User: The target is ribosomal RNA small subunit methyltransferase G from Pseudomonadota, and the binder is a nanobody.

Target sequence: MASRHSPQTAAQPDAADKAQALRLTPVSRETETRLDAYLDLLRLWQAKTNLVAPSTLPQLWTRHVADSLQLLALAPTARRWLDFGSGGGFPGIVLACAMAEHDGGHVTLVERNAKKAAFLREALRVTGAPGTVMLADIGDNVDRFPRALDCITARAVAPLHQLIGFAAPLMTEGSKVLFLKGQDVEAELTEATKYWKIEPQLHASLTGGQGWIVELDRIVRHAPSTTNPEAAAHDRH

Starting nanobody: QLQLVESGGGLVQAGGSMRLSCAASRNIKKAQMGWHRQAPGKQRELVAKIFRDFENYADSVKGRFTISRDNTKNTVYLQMNSLKVEDTAVYYCAAINFKTGLTYWGQGTQVTVSS

Predicted complex (target, then binder):
């Protein structure tokens, strides 16, 4: 009997989308199995909780998973991660699934929404990925965040200059940030340089032409200038 | 429909210098511009990129190559100093549109460094 795979008992796999994502961002079979479990859970929860934009559901692998996995190449020795505003788990859960193969691998996921935080905890449980979910607002809780972080991530959860401000007190020598941004990254960098001395690297996302990754490995607050009093005023926020 | 035209390549002795130019058909002030190279039998690799004042370089060229631009001429430059035989390649200018993520490529200019 020639038949399509039935969707009734499991989330519908998108085999072509997955194959394309894994060509762009290869992972081990073990990590792939964890990611399968994560996405099955996401599809079940999506009906009740808006974890991702519904228009991206046919492209979960290329639009979200590969978008997250590409960060690993930019931080190949990173083991201890902090993900701001994890939402539906991108990049945080994807990174945690990859970190399961590494001694000392761990992702702390910060999420303010209780329903999303519950999803993230269940995702860690079903995947066995090493992580901790903090139900918290980012800005109010910097003292609670772990230290000795290798990498801090965020995807479109706040303006770039605010993300830099949240990350700055957590940075140590050898740390970096990797922030996933959209097509307005140029304007966001322009605004950020009013507050911060930074030397960014911009990487075009492997997943298609509208995404960018901002990499910073040093963040210094912009000192007030005698010829730029506006920059001094903005530093107070 | 951005068009990029490279010039300035040629033959140079090791230890020498050369400056490449890339003329753009449209304003490049807000674009990320870059130089890539492809040596025979190798994959194309990034050499340098520039966005506003932010320059980034491949490790193999740091301290020897300088990327710059003149927005009034819509032109990007690559100053190559202390050239090595390993720098022999076709050099391509690239521009990346932030809105679309599309990369526009020039046709390339050959740089040959002789020992």
């Amino acid at each position: 009997m020639a038949s399509r795979h039935s969707p009734q008992t499991a989330a519908q796999p998108d085999a072509a989308d997955k194959a394309q994502a894994l060509r762009l961002t290869p992972v081990s079979r073990e990590t792939e199995t964890r990611l399968d479990a994560y996405l099955d859970l996401l599809r079940l929860w999506q009906a009740k909780t808006n974890l991702v934009a519904p228009s991206t559901l046919p492209q979960l692998w290329t639009r979200h998973v590969a978008d997250s996995l590409q960060l690993l190449a930019l931080a190949p020795t990173a083991r201890r991660w902090l993900d701001f505003g994890s939402g539906g788990g991108f990049p945080g859960i994807v990174l945690a699934c990859a970190m399961a193969e590494h001694d000392g691998g761990h992702v702390t996921l910060v999420e303010r929404n209780a329903k999303k935080a519950a999803f993230l905890r269940e995702a860690l449980r079903v995947t066995g990925a090493p992580g901790t979910v903090m139900l918290a607002d980012i800005g109010d809780n910097v003292d609670r965040f772990p230290r000795a972080l290798d990498c801090i991530t965020a995807r479109a959860v706040a303006p770039l200059h605010q993300l830099i401000g949240f990350a700055a007190p957590l940075m140590t020598e050898g740390s970096k940030v990797l922030f996933l941004k959209g097509q307005d990254v140029e304007a966001e960098l322009t605004e950020a340089t009013k507050y911060w001395k930074i030397e960014p690297q911009l990487h075009a996302s492997l997943t298609g032409g509208q995404g960018w990754i901002v990499e910073l490995d040093r963040i210094v607050r912009h000192a007030p200038s005698t010829t730029n009093p506006e920059a001094a005023a903005h530093d107070r926020h | 429909q951005l068009q990029l035209v490279e010039s300035g390549g040629g033959l140079v002795q090791a230890g020498g210098s050369m400056r490449l130019s890339c003329a753009a058909s449209r304003n490049i002030k807000k674009a990320q511009m870059g130089w890539h190279r492809q040596a025979p039998g190798k994959q194309r690799e990034l050499v340098a990129k520039i966005f506003r004042d932010f320059e980034n370089y491949a490790d193999s060229v740091k301290g020897r190559f300088t990327i710059s631009r003149d927005n009034t001429k819509n032109t990007v430059y690559l100053q190559m100093n202390s050239l090595k035989v390993e720098d022999t390649a076709v050099y391509y200018c690239a521009a990346i549109n932030f809105k679309t993520g599309l990369t526009y490529w020039g046709q390339g200019t050959q740089v040959t460094v002789s020992s």

What does the site look like?

Reply: It spans a target helix carrying E186, L189, T190 and T193, strand residues P200 to A204 and W212, and neighbouring loops. Nonpolar side chains lie beside acidic groups and backbone available for hydrogen bonding. The nanobody meets this surface mainly through CDR2 and CDR3.

Numbering is sequential along each chain, with no antibody scheme, so positions mentioned up to 115 are the binder's and those above 180 are the target's. Every structure, gain, loss or unchanged result here is a computational estimate rather than a measurement.

User: The first trial is F51R in CDR2. What does it do?

Reply: The binder's F51 rests against target E186, L189 and L202. The variant comes out behind the starting design in the prediction, and no reliable pose emerges. A charged side chain probably suits the two leucines poorly. The starting design remains the parent, the best design so far, on which the next trial is built.

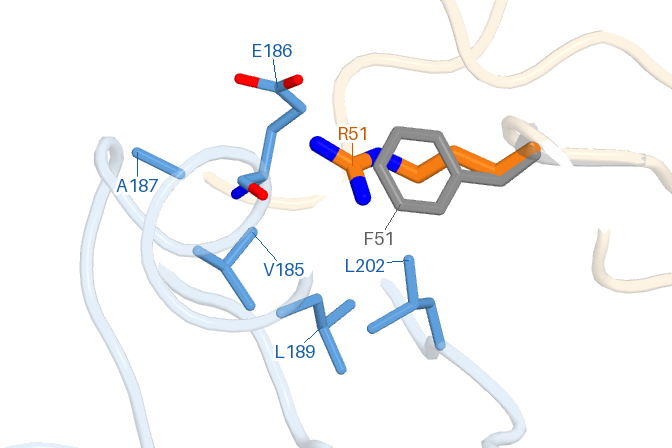
F51R laid onto the parent's pose near target E186, L189 and L202, with the old side chain gray, the new one orange and target residues blue. Throughout, dashed lines are the polar contacts of just the one model drawn; the description keeps to bonds found in a majority of the models.

User: What about G101H in CDR3?

Reply: G101 makes a backbone-to-backbone hydrogen bond with target G209. Histidine comes out ahead in the prediction. It lies against A204, S205, Q210 and G211 and hydrogen-bonds to the backbone of S205 and G211, so it likely helps by filling space that glycine leaves empty. Elsewhere, binder R52 gains contact with E186 and F54 with L189, while I96 loses W212 and F98 loses E186 and L202. G101H is carried forward.

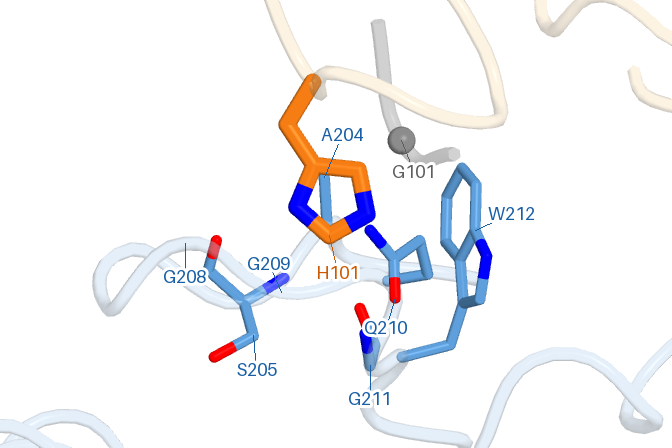
G101H beside target A204, S205, Q210 and G211.

User: How does A31Y in CDR1 fare?

Reply: A31 has no lasting contact with the target. The prediction puts this variant ahead, although tyrosine makes no lasting contact either. Binder I96 regains W212, and F98 regains E186 and L202. Meanwhile F51 loses E186, F54 loses L189, and R52 loses its bond to the E186 backbone. An indirect effect on the loops is possible, but the contacts do not explain the gain. The parent is now A31Y+G101H.

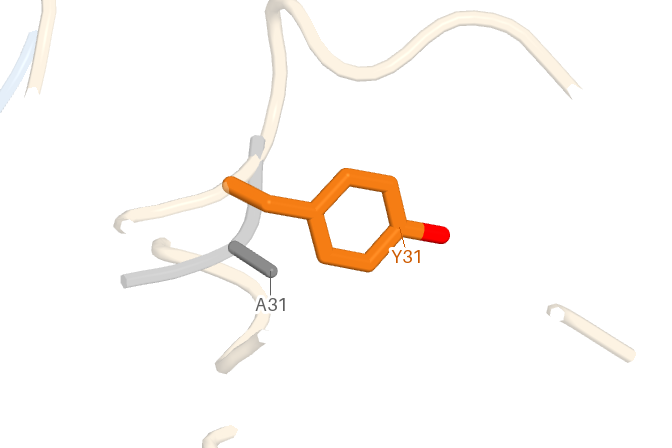
A31Y, with no target residue close enough to draw.

User: And F98M in CDR3?

Reply: F98 touches target E186, L202 and W212, and its backbone hydrogen-bonds to W212. Methionine comes out behind. The nanobody adopts a different pose, in which M98 has no persistent target contact. Methionine is hydrophobic too, but its flexible chain probably cannot stand in for a broad, flat ring. F98 stays.

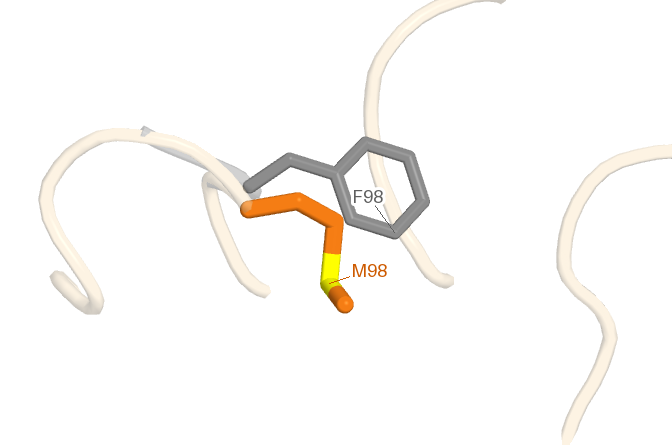
F98M with the parent laid onto the new pose and no target residue near enough to show.

User: What happens with K49F in CDR2?

Reply: K49 donates a hydrogen bond to the backbone of target L202. This substitution lands far behind in the prediction, and the nanobody cannot be placed with confidence. A phenyl ring has no way to donate that bond, which suggests that the polar link matters, though the ring's bulk may also contribute. The parent keeps K49.

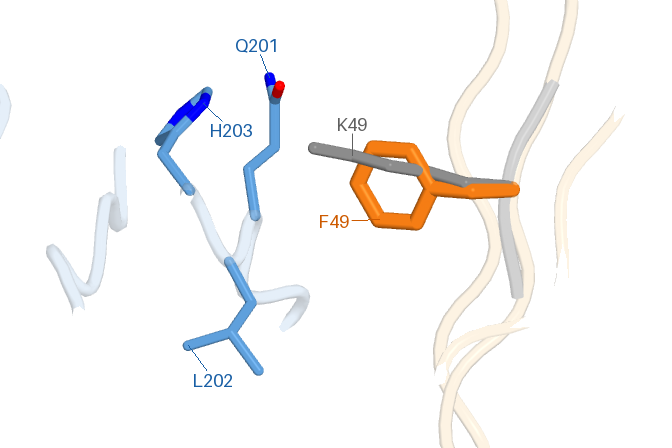
K49F laid onto the parent's pose beside target Q201, L202 and H203.

User: Back at position 51, how does F51L compare?

Reply: In this parent, F51 contacts target L189, P200 and L202. Leucine comes out behind, retaining only L202. Taken with the arginine trial, this suggests that the position needs both nonpolar character and enough reach to bridge the helix and the strand. F51 is retained.

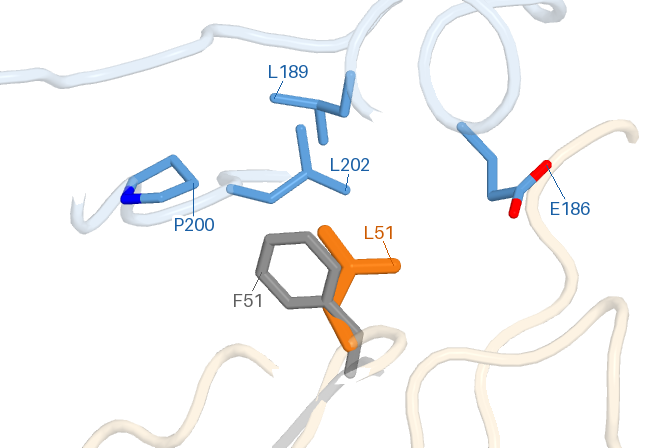
F51L among target E186, L189, P200 and L202.

User: What does N56Y do in CDR2?

Reply: N56 hydrogen-bonds to the backbone of target P200 and leans on Q201. The prediction places tyrosine behind the parent. The pose shifts, leaving Y56 without a stable contact. CDR3 is affected too: F98 loses E186 and its backbone bond to W212, and binder K99 loses its salt bridge with target D184. A short amide seems to fit against this strand where a large ring does not, and N56 stays.

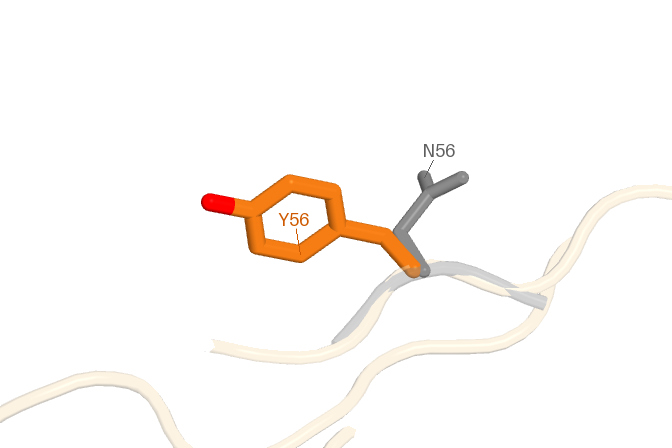
N56Y with the parent laid onto the new pose and no target residue within drawing range.

User: What about Q32W in CDR1?

Reply: Q32 forms a hydrogen bond with the backbone of target L202. Tryptophan comes out far behind, with no dependable pose. Its large, rigid indole may crowd a place that a slender amide can occupy, although without a pose this remains a guess. The parent is unchanged.

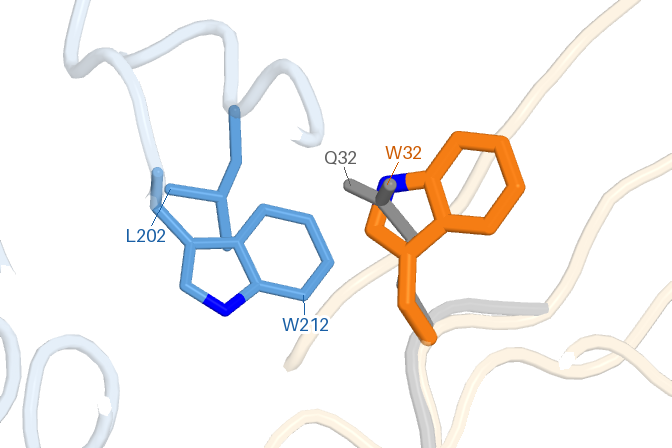
Q32W laid onto the parent's pose near target L202 and W212.

User: How does H101Y turn out?

Reply: H101 now sits against target A204, Q210, G211 and W212, bonding to the backbone of Q210 and G211. The variant falls far behind in the prediction and yields no trustworthy pose. Both side chains are aromatic, but tyrosine is longer and carries its polar group at the tip. Histidine's compact ring probably puts its nitrogens at a better distance from the loop backbone. H101 is kept.

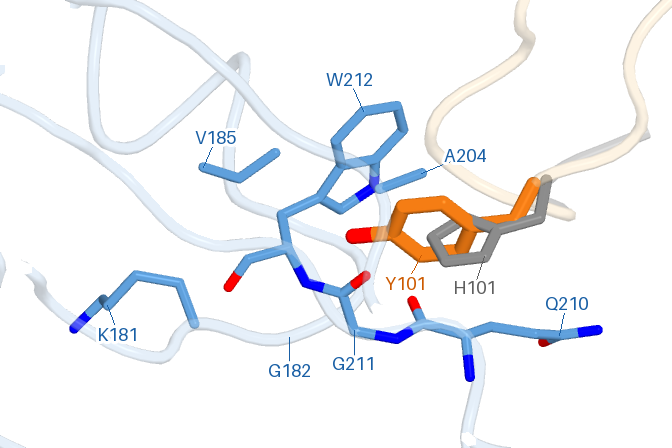
H101Y laid onto the parent's pose near target A204, Q210, G211 and W212.

User: And I96W, also in CDR3?

Reply: The binder's I96 rests on target W212. Tryptophan comes out far behind, and the placement of the nanobody becomes uncertain. The space beside W212 may suit isoleucine's shape and leave little room for an indole. I96 stays.

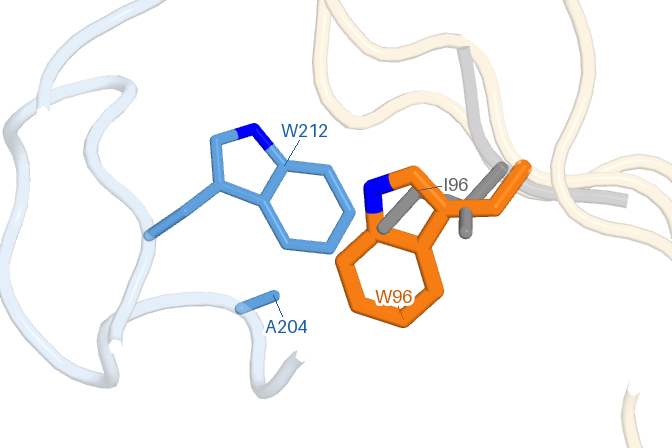
I96W near target A204 and W212.

User: What does I96F give?

Reply: It replaces the same isoleucine that touches target W212, and it comes out behind the parent. The nanobody takes up another pose, where F96 makes no consistent contact. Having an aromatic target residue nearby apparently does not ensure that a new ring can stack on it. The substitution is not kept.

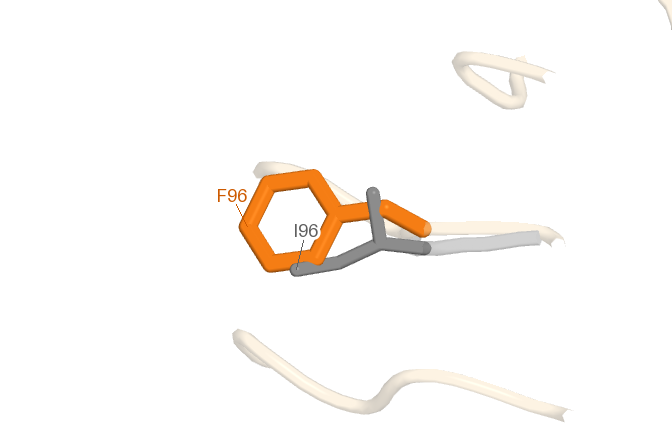
I96F with the parent laid onto the new pose and no target residue close enough to appear.

User: And I96L?

Reply: Again the starting contact is I96 against target W212. Leucine ends up far behind in the prediction, without a reliable pose. Because it is the same size as isoleucine, bulk alone cannot explain this series. Isoleucine branches at the beta carbon, next to the backbone, and none of these replacements does. That shape may matter for the fit or for the conformation of CDR3. I96 remains.

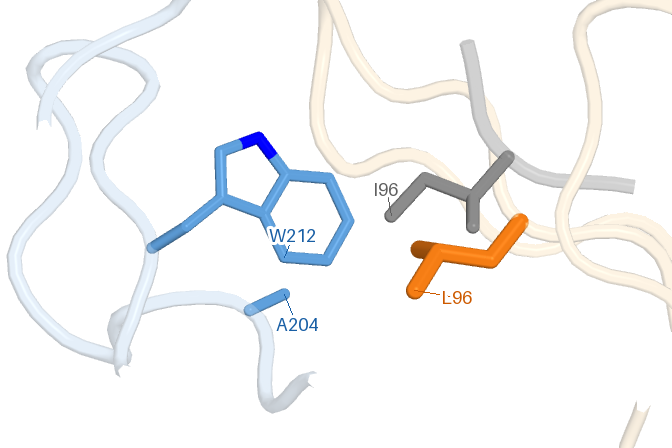
I96L near target A204 and W212.

User: What happens with R52L in CDR2?

Reply: R52 hydrogen-bonds to T190 on the target helix. Leucine comes out far ahead in the prediction. It gives up that bond and nestles against E186 and L189. Binder F51 adds contact with Q201, F54 adds I198, and Q32 trades its bond to the L202 backbone for contact with W212.

Leucine probably extends the nonpolar patch formed by F51 and F54. Covering the helix this way may be worth more than a hydrogen bond for which water competes. The parent becomes A31Y+R52L+G101H.

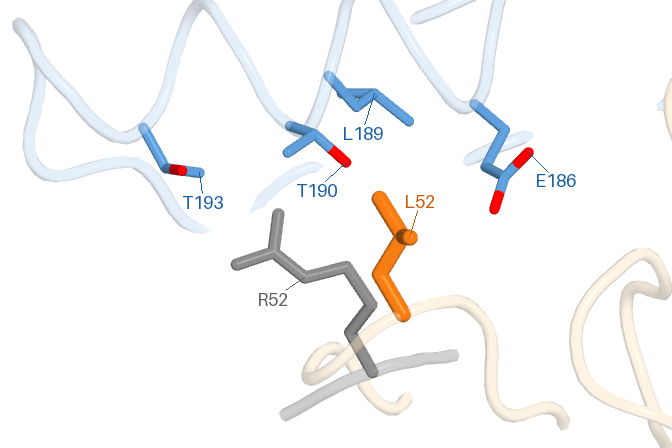
R52L beside target E186, L189, T190 and T193.

User: How does L52H compare with that parent?

Reply: L52 lies against target E186 and L189. Histidine comes out far behind. It hydrogen-bonds to T190, as arginine does, in place of leucine's packing. Binder Q32 also loses W212, and N56 loses a bond to the L202 backbone. Both polar residues reach T190 and both trail leucine, which suggests that nonpolar packing counts for more here. L52 is kept.

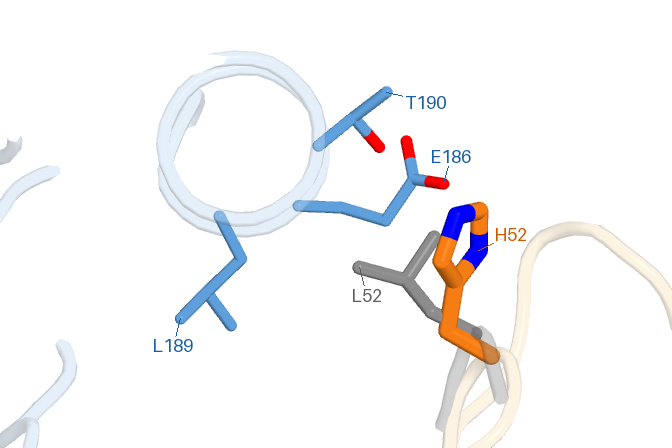
L52H beside target E186, L189 and T190.

User: What about F54H in CDR2?

Reply: F54 touches target T193, I198 and P200. The prediction leaves this variant far behind. H54 keeps only P200, and elsewhere Q32 loses W212, K99 loses its packing against Q183, and H101 loses S205. The smaller, more polar ring likely covers this largely nonpolar patch less well. F54 stays.

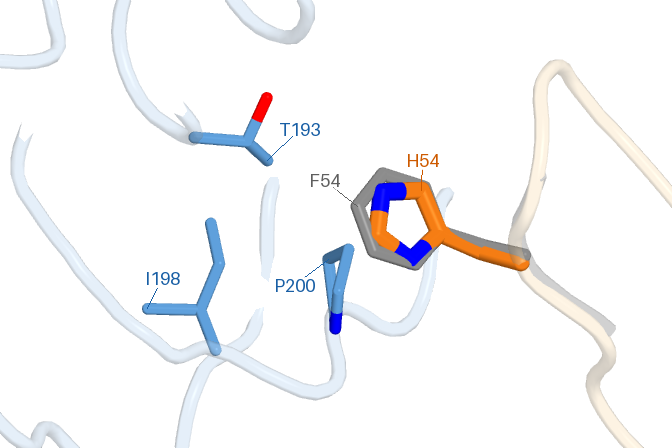
F54H near target T193, I198 and P200.

User: What does F51K do?

Reply: F51 now contacts target L189, P200, Q201 and L202. Lysine comes out far behind, with the nanobody in a different pose and K51 holding no regular contact. As with arginine, the nearby acidic E186 apparently does not compensate for putting a charge on a hydrophobic surface. The parent keeps F51.

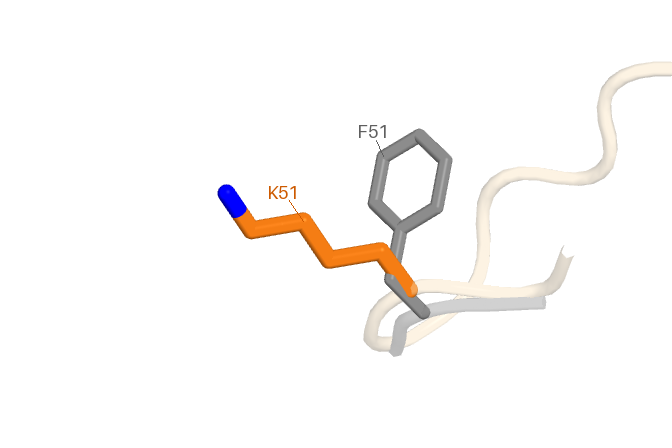
F51K with the parent laid onto the new pose and no target residue near enough to draw.

User: And F98V?

Reply: F98 lies against target E186, L202 and W212, with its backbone bonded to W212. Valine trails far behind in the prediction. It preserves both interactions with W212 but reaches neither E186 nor L202. Binder F51 gains E186 while losing P200 and Q201, and Q32 loses W212. Together with methionine, this suggests that the ring's breadth matters and the backbone bond alone is insufficient. F98 is retained.

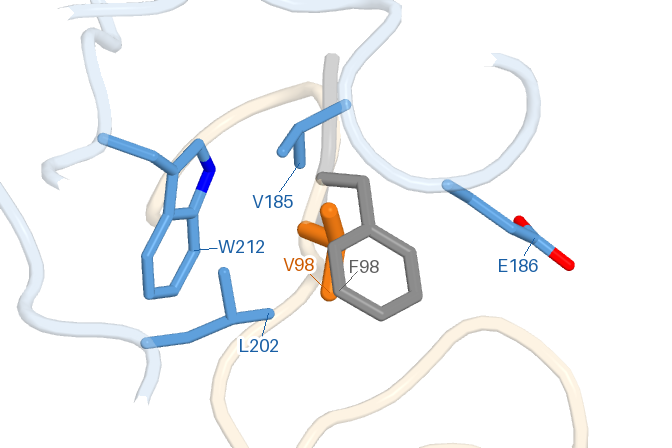
F98V among target V185, E186, L202 and W212.

User: Which design is best overall?

Reply: A31Y+R52L+G101H, which comes out far ahead of the starting design in the prediction and has a confidently modelled interface. Whether it really binds is unknown.

Final sequence: QLQLVESGGGLVQAGGSMRLSCAASRNIKKYQMGWHRQAPGKQRELVAKIFLDFENYADSVKGRFTISRDNTKNTVYLQMNSLKVEDTAVYYCAAINFKTHLTYWGQGTQVTVSS

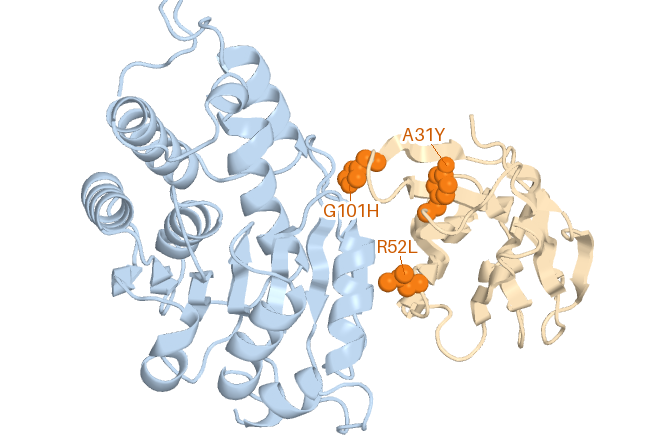
The whole final complex, with the target pale blue, the binder pale orange and the side chains of A31Y+R52L+G101H as orange spheres.

User: What does this target want from a binder?

Reply: The predictions favor a hydrophobic CDR2 face across the target's helix and strand. Binder F51 bridges L189 and L202, L52 lies against E186 and L189, and F54 covers T193, I198 and P200. In CDR3 they favor particular shapes around target W212: beta-branched isoleucine at 96, a phenyl ring at 98, and a compact histidine at 101 that bonds to the loop backbone.

Polar binder residues complete the modelled interface. K49 and N56 bond to the target strand's backbone, Q32 sits against W212, and K99, which is never varied, pairs with D184. Tyrosine is favored over alanine at 31 for reasons the contacts leave unclear.

The predictions argue against charged or polar side chains at 51, 52 and 54, nonaromatic replacements at 51 and 98, and bulky rings at 32, 49, 56 and 96. Even conservative-looking substitutions, such as leucine at 96 or tyrosine at 101, are disfavored, so this site appears to select for side-chain shape as well as chemical class.